Mutational analysis of a minibinder against a CorA family transporter

The target is a CorA family divalent cation transporter from Bacillaceae, possibly a single domain of it.

Target sequence: MIHTIAVTKDQQVLHDISIQELVDSKISWYWVDFHSPTEEETQLLYTFFNFHPLSIEDCLHFFQRPKVDFYEDYNFYVLHTINPQTLLAEEVDIFFGKNFIVSSPEE

Starting binder sequence: MSLYKRYLQILGALAEFLKENAEKLTVTVEKDGDNYKLTLDIERSDGSPIPQKMVIILSGDVDEEELKEAVKKFNQ

Computed backbone of the complex, before any changes:
Amino acid sequence: MIHTIAVTKDQQVLHDISIQELVDSKISWYWVDFHSPTEEETQLLYTFFNFHPLSIEDCLHFFQRPKVDFYEDYNFYVLHTINPQTLLAEEVDIFFGKNFIVSSPEE
Amino acid sequence: MSLYKRYLQILGALAEFLKENAEKLTVTVEKDGDNYKLTLDIERSDGSPIPQKMVIILSGDVDEEELKEAVKKFNQ
């Protein structure tokens, strides 16, 4: 499942719009969260977002050490957090760009 | 978990990572109607800002006191 939030240049907040709508020039920034994504949904990292293949490989494979990788259009963060409900450690991967966040938490 | 709390969890993890790597995160918050605008500024350890600033809008069921406390922790 993919959750989207976007903000327009006139500061309206849009929830759960399609990925294709994120390219509209009215959008000033967005956050896309890949929550338990399907295989088809994960292809968007390659095809729509066009992130670097090494970042995507790290994002789809868990048990990375915390790190930052610098790319031309974004930073890629591997972060660790504690799930407040399970109290277990989780990995959260973030593509952090000038006008976007794309996150993929471990399930 | 609501999207607001998920944002706080992710931002908390980012703040913790930056502290451990001698980078500085500064978060300011402004209220704009029913929304909260967070400005994130990440500064590298050499004192030069990373040219990566982000404005995040939080909306919905935002607990203002929880948000203020979280922002204090991010800036510590």

All structures and binding effects described here are computed estimates that have not been tested by experiment.

Introduced into the starting binder, Ile10Lys+Ile42Phe is predicted to impair binding. Beforehand, Ile10 in the first helix rests against the target's Trp31, Val92 and Ile94, and Ile42 in the second strand meets the target's Phe96. The mutant cannot be placed on the target with confidence. Burying a charge among hydrophobic groups may be costly, as may crowding one ring against another, but the two effects cannot be separated.

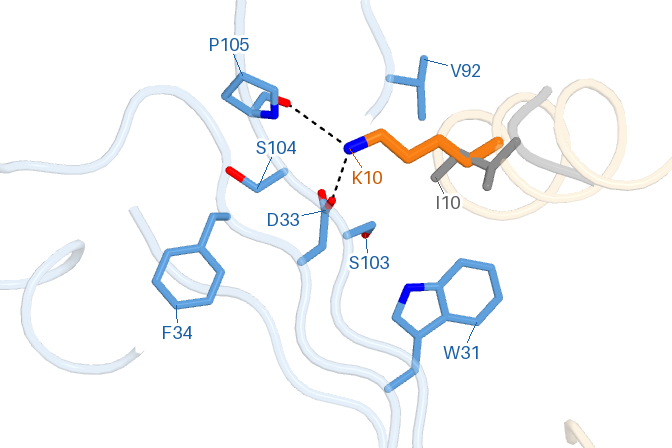
Ile10Lys near the target's Trp31, Asp33 and Val92, with the old side chain in gray, the new one in orange and target residues in blue. Here and below, any dashes link polar atoms that lie close in one sampled model; only those that persist from model to model count as bonds in the text.

With Leu18Ile, the modelled interaction is essentially undisturbed. Leu18, in the first helix, only grazes the target's Tyr77, and isoleucine makes no consistent contact. Exchanging similar hydrophobic side chains at so peripheral a site appears to matter little, and the starting design is retained.

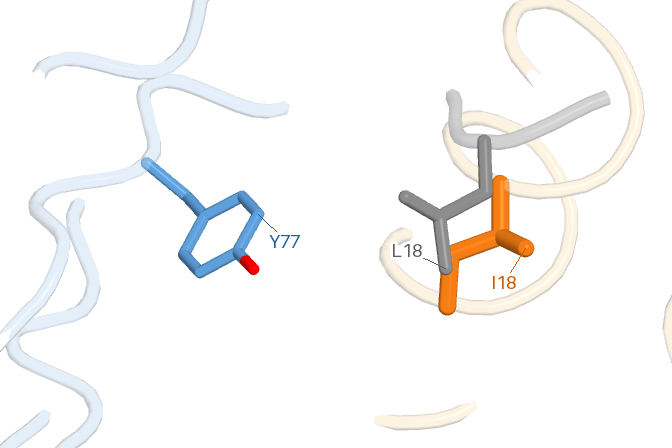
Leu18Ile beside the target's Tyr77.

For Tyr7Arg, the prediction is a large gain in affinity. Arginine lies against the target's Ile5 and Trp31 from the first helix, just as tyrosine does. The binder's Arg6 gains a hydrogen bond to the target's His35 and its Asn35 reaches the target's Val13, while its Arg44 leaves the target's Phe70. Arginine may suit the site because its flexible stem can follow a hydrophobic surface and its charged tip can interact with an aromatic ring. This becomes the best design so far.

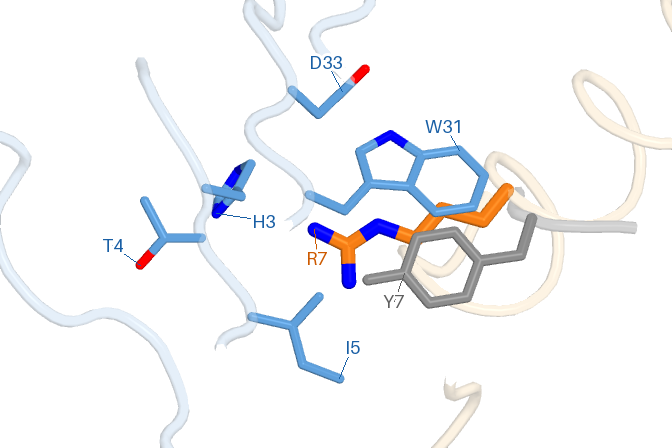
Tyr7Arg with the target's His3, Ile5, Trp31 and Asp33.

Added to the best design so far, Phe17Gln+Pro51Tyr is expected to impair binding severely. Phe17, in the first helix, spans the target's Pro66, Lys67, Val68, Tyr77 and Leu79, whereas glutamine reaches only Tyr77 and Leu79. In the binder's loop, position 51 moves from the target's Lys98 to Phe96, and Ser48 loses its hydrogen bond to the target's Asn75. A polar amide is plausibly a poor substitute for a broad ring on this largely hydrophobic patch, although the loop mutation may share responsibility.

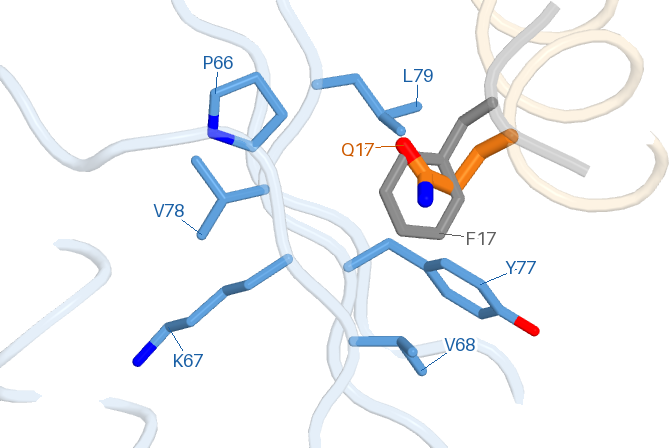
Phe17Gln with the target's Pro66, Lys67, Val68, Tyr77 and Leu79.

Leu14Val+Leu58Ile greatly undermines the predicted interaction. Leu14 extends from the first helix to the target's Tyr77, Leu79 and Phe96, while Leu58 in the third strand just brushes the target's Trp31. No reliable binding arrangement emerges for the mutant. Valine is shorter than leucine and less favorable in a helix, so it may leave the patch unfilled, but a disturbance at position 58 cannot be excluded.

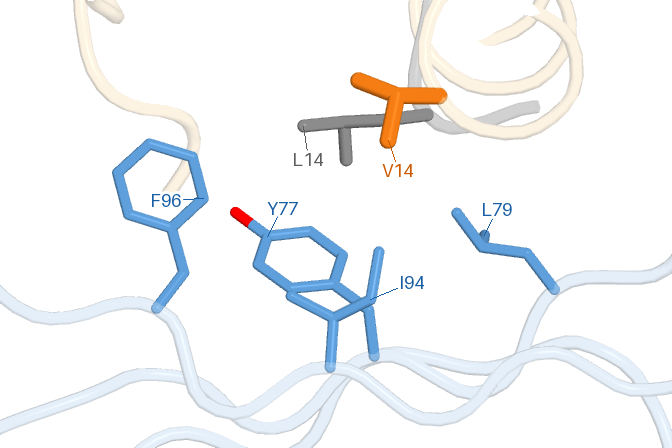
Leu14Val with the target's Tyr77, Leu79, Ile94 and Phe96.

The likely consequence of Met54Leu+Ile56Leu is a large loss of modelled affinity. Both positions lie in the binder's third strand. Methionine reaches the target's Phe96, Lys98 and Ile101, but leucine keeps only Phe96. At position 56, leucine retains the target's Trp29 and adds Trp31, while the distant bond between binder Arg6 and target His35 disappears. Hydrophobicity alone is apparently insufficient, and either methionine's reach or isoleucine's preference for strands could matter.

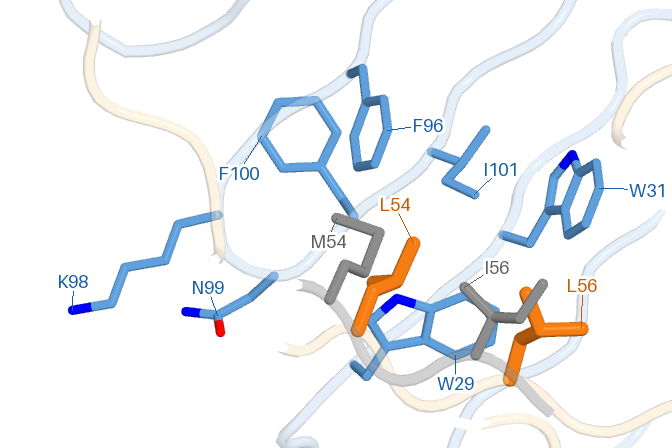
Met54Leu+Ile56Leu with the target's Trp29, Trp31, Phe96, Lys98 and Ile101.

Substituted into the best design so far, Phe17Met weakens predicted binding. Methionine preserves contact with the target's Val68, Tyr77 and Leu79 but gives up Pro66 and Lys67, and binder Arg6 again loses its hydrogen bond to target His35. As this mutation stands alone, the loss can be assigned to position 17. Neither methionine nor glutamine covers the whole patch, which suggests that the breadth of the phenyl ring is important.

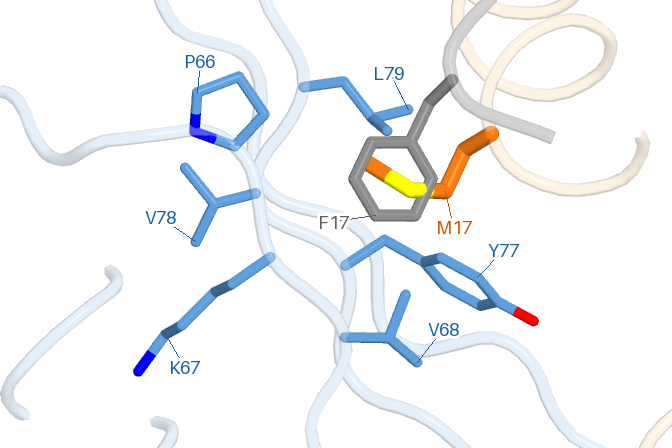
Phe17Met with the target's Pro66, Lys67, Val68, Tyr77 and Leu79.

Owing to Arg7Trp, the computed interaction is much weaker. Tryptophan keeps the target's Trp31 but exchanges Ile5 for Ile101. The surrounding helix also rearranges its contacts: the binder's Leu3 and Arg6 settle against Trp31, its Ile10 and Leu11 lose that ring, and Arg6 no longer bonds to the target's His35. Since tyrosine also fares far worse than arginine, the site seems to prefer a slender, charged side chain to a bulky aromatic one.

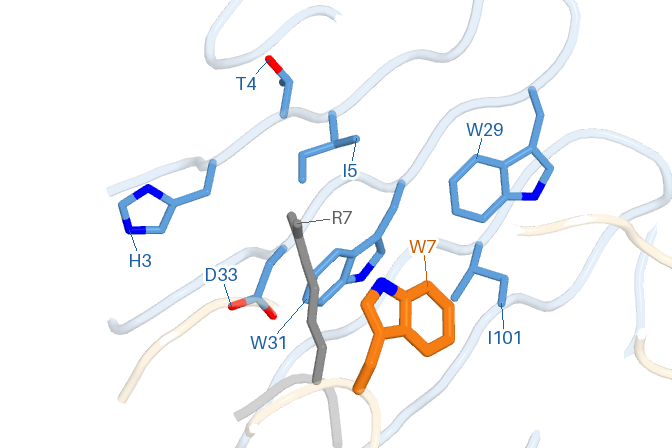
Arg7Trp with the target's Ile5, Trp29, Trp31 and Ile101.

For Arg44Trp+Ile57Pro, the estimate is a gain in affinity. In the binder's loop, Arg44 donates a hydrogen bond to the target's Tyr77, whereas tryptophan lies against Val68, Phe70 and Tyr77. In the third strand, proline keeps isoleucine's contacts with the target's Val7 and Trp29 but not Val13. The binder's Ile50 also gains the target's Gly97. A broad indole ring may suit this exposed hydrophobic cluster, though proline could contribute by restricting the backbone. Both mutations are carried forward in the new best design so far.

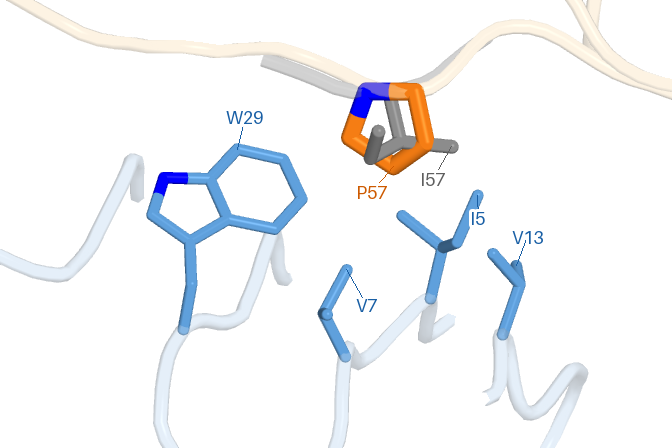
Ile57Pro with the target's Ile5, Val7, Val13 and Trp29.

Placed in that design, Ser48Arg+Pro51Thr is predicted to impair binding. Ser48 touches the target's Phe70 and hydrogen bonds to Asn75, and Pro51 rests on the target's Lys98. Neither replacement holds a stable contact, and the binder's neighboring Pro49 and Ile50 lose the target's Glu72 and Asp73, respectively. The loop appears to shift, and new hydrogen bonds from binder Gln52 to target Tyr77 and the Phe96 backbone seem not to compensate.

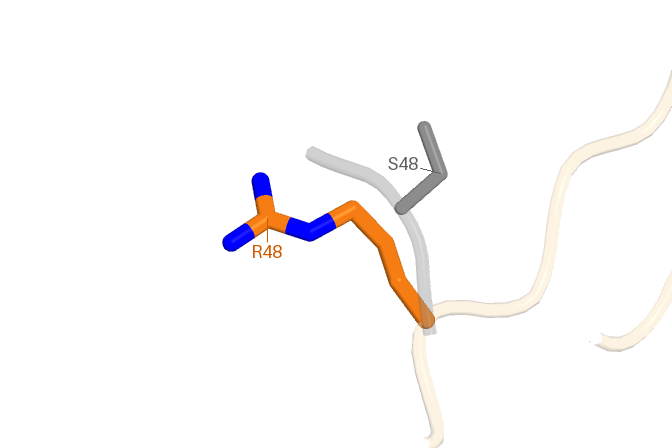
Ser48Arg, with the old binder overlaid on the new pose and no target residue near enough to be drawn.

As a result of Leu58Ala, the modelled interaction is severely undermined. Neither leucine nor alanine at this third-strand position makes lasting contact with the target, so direct contacts do not explain the result. Elsewhere, binder Trp44 loses target Tyr77 and binder Ser48 loses its bond to target Asn75, although binder Lys53 gains a backbone hydrogen bond to target Trp29. Leucine may support the binder's own core, holding the interface in shape.

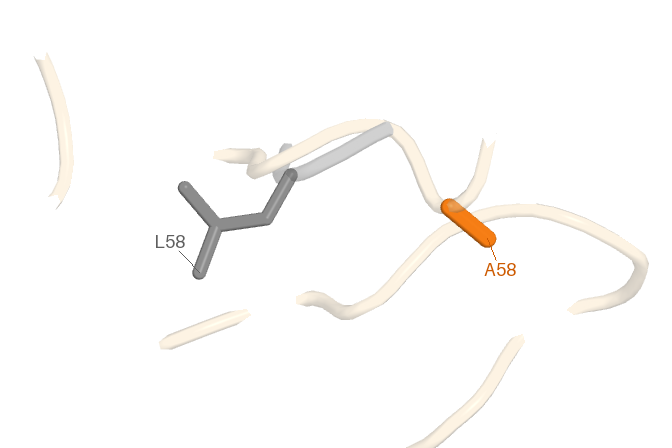
Leu58Ala, with the old binder superimposed on the new pose and no target residue close enough to show.

The expectation for Arg6Gln+Leu18Ile is a large loss of affinity. From the first helix, Arg6 forms a salt bridge with the target's Asp33 and lies against His35, whereas the shorter, neutral glutamine scarcely reaches Asp33. Leu18 now rests on the target's Tyr77, which isoleucine only skims. Because Leu18Ile alone has little predicted effect in the starting design, the missing salt bridge is the likelier cause, though position 18 is more engaged in this background.

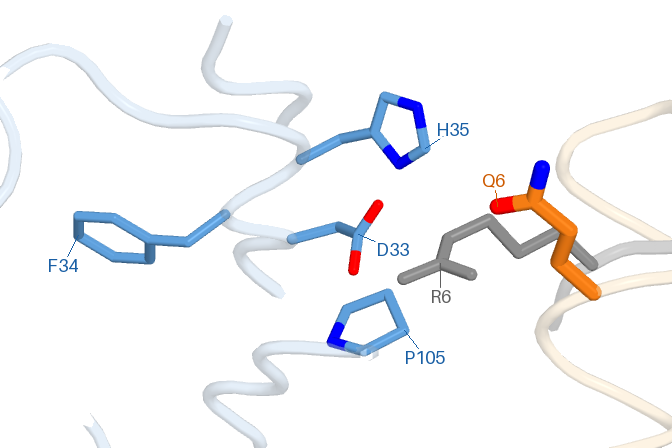
Arg6Gln with the target's Asp33, Phe34, His35 and Pro105.

Introduced into the best design so far, Val29Ala+Lys37Arg reduces predicted binding. Position 29, in the binder's first strand, has no persistent target contact with either side chain, and position 37, in the second, only brushes the target's Gln11 before and after. The contacts offer no explanation. An indirect effect is possible, as alanine is smaller than valine and less suited to a strand.

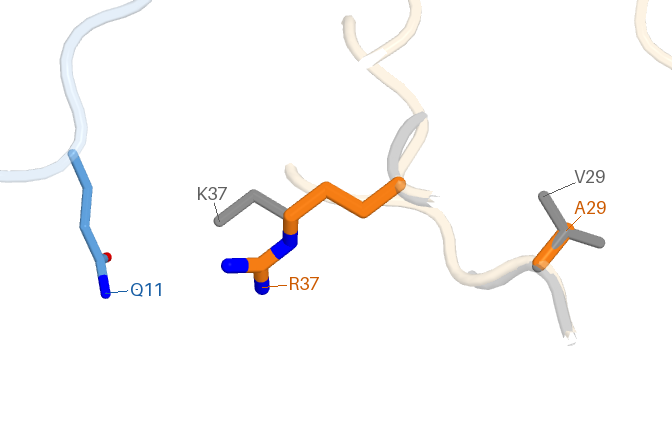
Val29Ala+Lys37Arg, with the target's Gln11.

With Ile10Thr+Pro49Lys, the computed interaction is reinforced. Threonine keeps isoleucine's contacts with the target's Trp31 and Ile94 but releases Val92. In the loop, lysine lies against the target's Glu72, as proline does. The binder's Arg6 packs less closely on the target's Asp33, and its Gln9 loses a hydrogen bond to the target's Thr81, so added contacts do not account for the gain. Lysine may complement the acidic Glu72, although no salt bridge is seen, and compact, uncharged threonine may fit position 10 where the earlier lysine perhaps could not. The pair is carried forward in the new best design so far, with neither mutation credited alone.

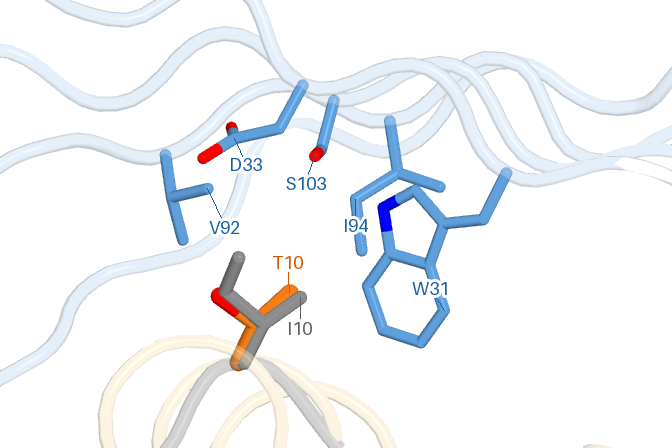
Ile10Thr with the target's Trp31, Val92 and Ile94.

For Leu3Ile+Ser48Met, the calculations point to a loss of affinity. Near the start of the first helix, isoleucine keeps leucine's contact with the target's His3 and adds Asp33. Methionine still touches the target's Phe70 but lacks serine's hydrogen bond to Asn75. The binder's Lys49 also leaves the target's Glu72, and its Ile50 leaves the target's Tyr74 and Phe96. This pattern suggests that the serine anchors the loop, though an effect of position 3 remains possible.

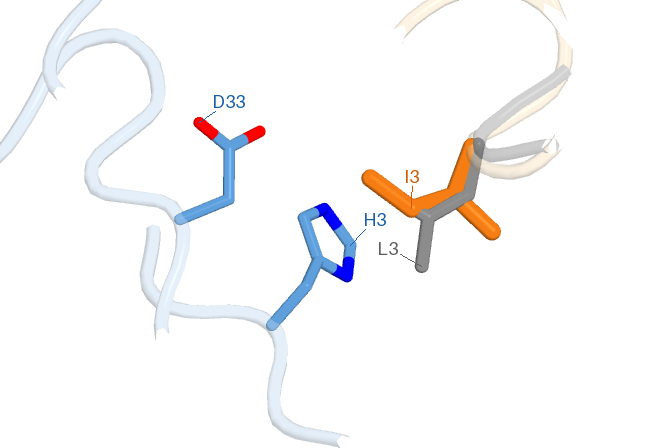
Leu3Ile with the target's His3 and Asp33.

Substituted into the best design so far, Asp46Val+Lys49Gln does not appreciably alter predicted binding. In the loop, valine grazes the target's Phe70 as aspartate does, and glutamine takes over lysine's contact with the target's Glu72. Binder Met1 loses target Pro84, and binder Gln9 loses its bond to the backbone of target Ile82. Unless the two mutations offset each other, a positive charge at position 49 is dispensable. The pair is not retained.

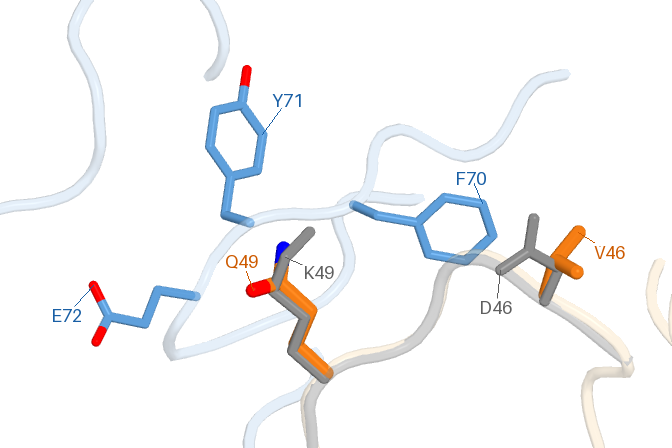
Asp46Val+Lys49Gln with the target's Phe70, Tyr71 and Glu72.

Owing to Asn21Gln+Ser48Met, the modelled interaction is greatly weakened. Position 21, in the first helix, has no regular target contact in either form. Methionine at position 48 loses the target's Phe70 and only skirts Asn75, and the binder's Ile42, Lys49 and Ile50 lose the target's Phe96, Glu72 and Gly97, respectively. Every design replacing Ser48 loses the Asn75 hydrogen bond and fares worse, which supports an anchoring role, although each carries a second mutation.

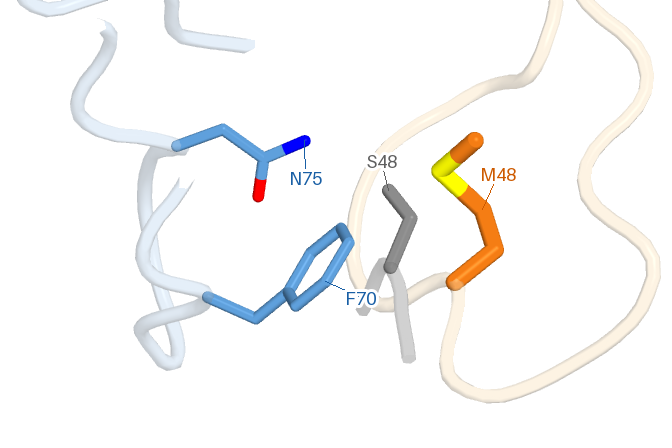
Ser48Met with the target's Phe70 and Asn75.

For Lys37Arg alone, the prediction is no real difference in affinity. Both side chains are long and positively charged, and both make only glancing contact with the target's Gln11. The mutation is not adopted, but its neutrality points to Val29Ala as the likelier source of the earlier loss with Val29Ala+Lys37Arg.

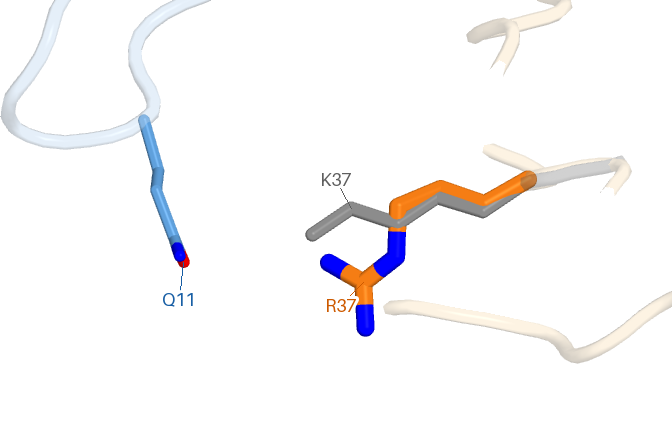
Lys37Arg beside the target's Gln11.

The best design overall is Tyr7Arg+Ile10Thr+Arg44Trp+Pro49Lys+Ile57Pro. It is predicted to bind far better than the starting design, and its interface is modelled with confidence.

Final binder sequence: MSLYKRRLQTLGALAEFLKENAEKLTVTVEKDGDNYKLTLDIEWSDGSKIPQKMVIPLSGDVDEEELKEAVKKFNQ

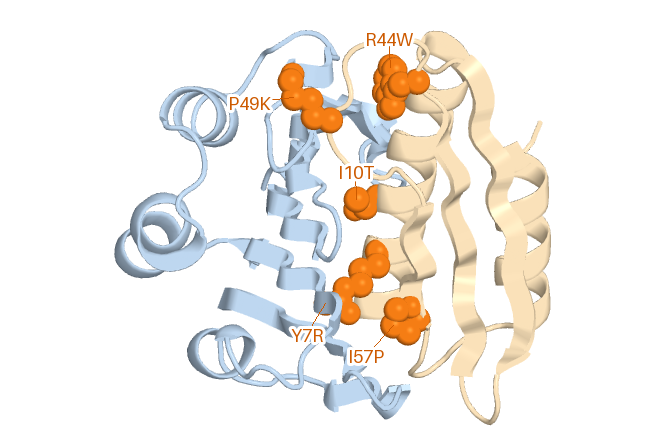
The final complex, with the target in pale blue, the binder in pale orange and side chains that differ from the start as orange spheres.

Taken together, the predictions favor a binder that covers the target's hydrophobic strand surface with closely fitted side chains. On the first helix, they favor arginine at position 7 against the target's Ile5 and Trp31, and phenylalanine at position 17 across the target's Pro66 to Val68, Tyr77 and Leu79. These are the clearest preferences, since both are tested by single mutations. Paired mutations suggest arginine at position 6 for the target's Asp33, a compact, uncharged residue at position 10 by its Trp31 and Ile94, and leucine at position 14 by its Tyr77, Leu79 and Phe96.

Beyond the helix, and again from paired mutations, the predictions favor tryptophan at position 44 over the target's Val68, Phe70 and Tyr77, and serine at position 48 to hydrogen bond with its Asn75. The preferred third strand presents Met54, Ile56 and Pro57 to a target surface formed by Val7, Trp29, Trp31, Phe96 and Ile101. Binder positions 37, 46 and 49 appear tolerant of the changes tried. The models argue against aromatic residues at position 7, narrower side chains at 17, long ones at 48 and probably lysine at 10. They also disfavor truncating Leu58, and probably Val29, which seem to support the binder without steadily touching the target.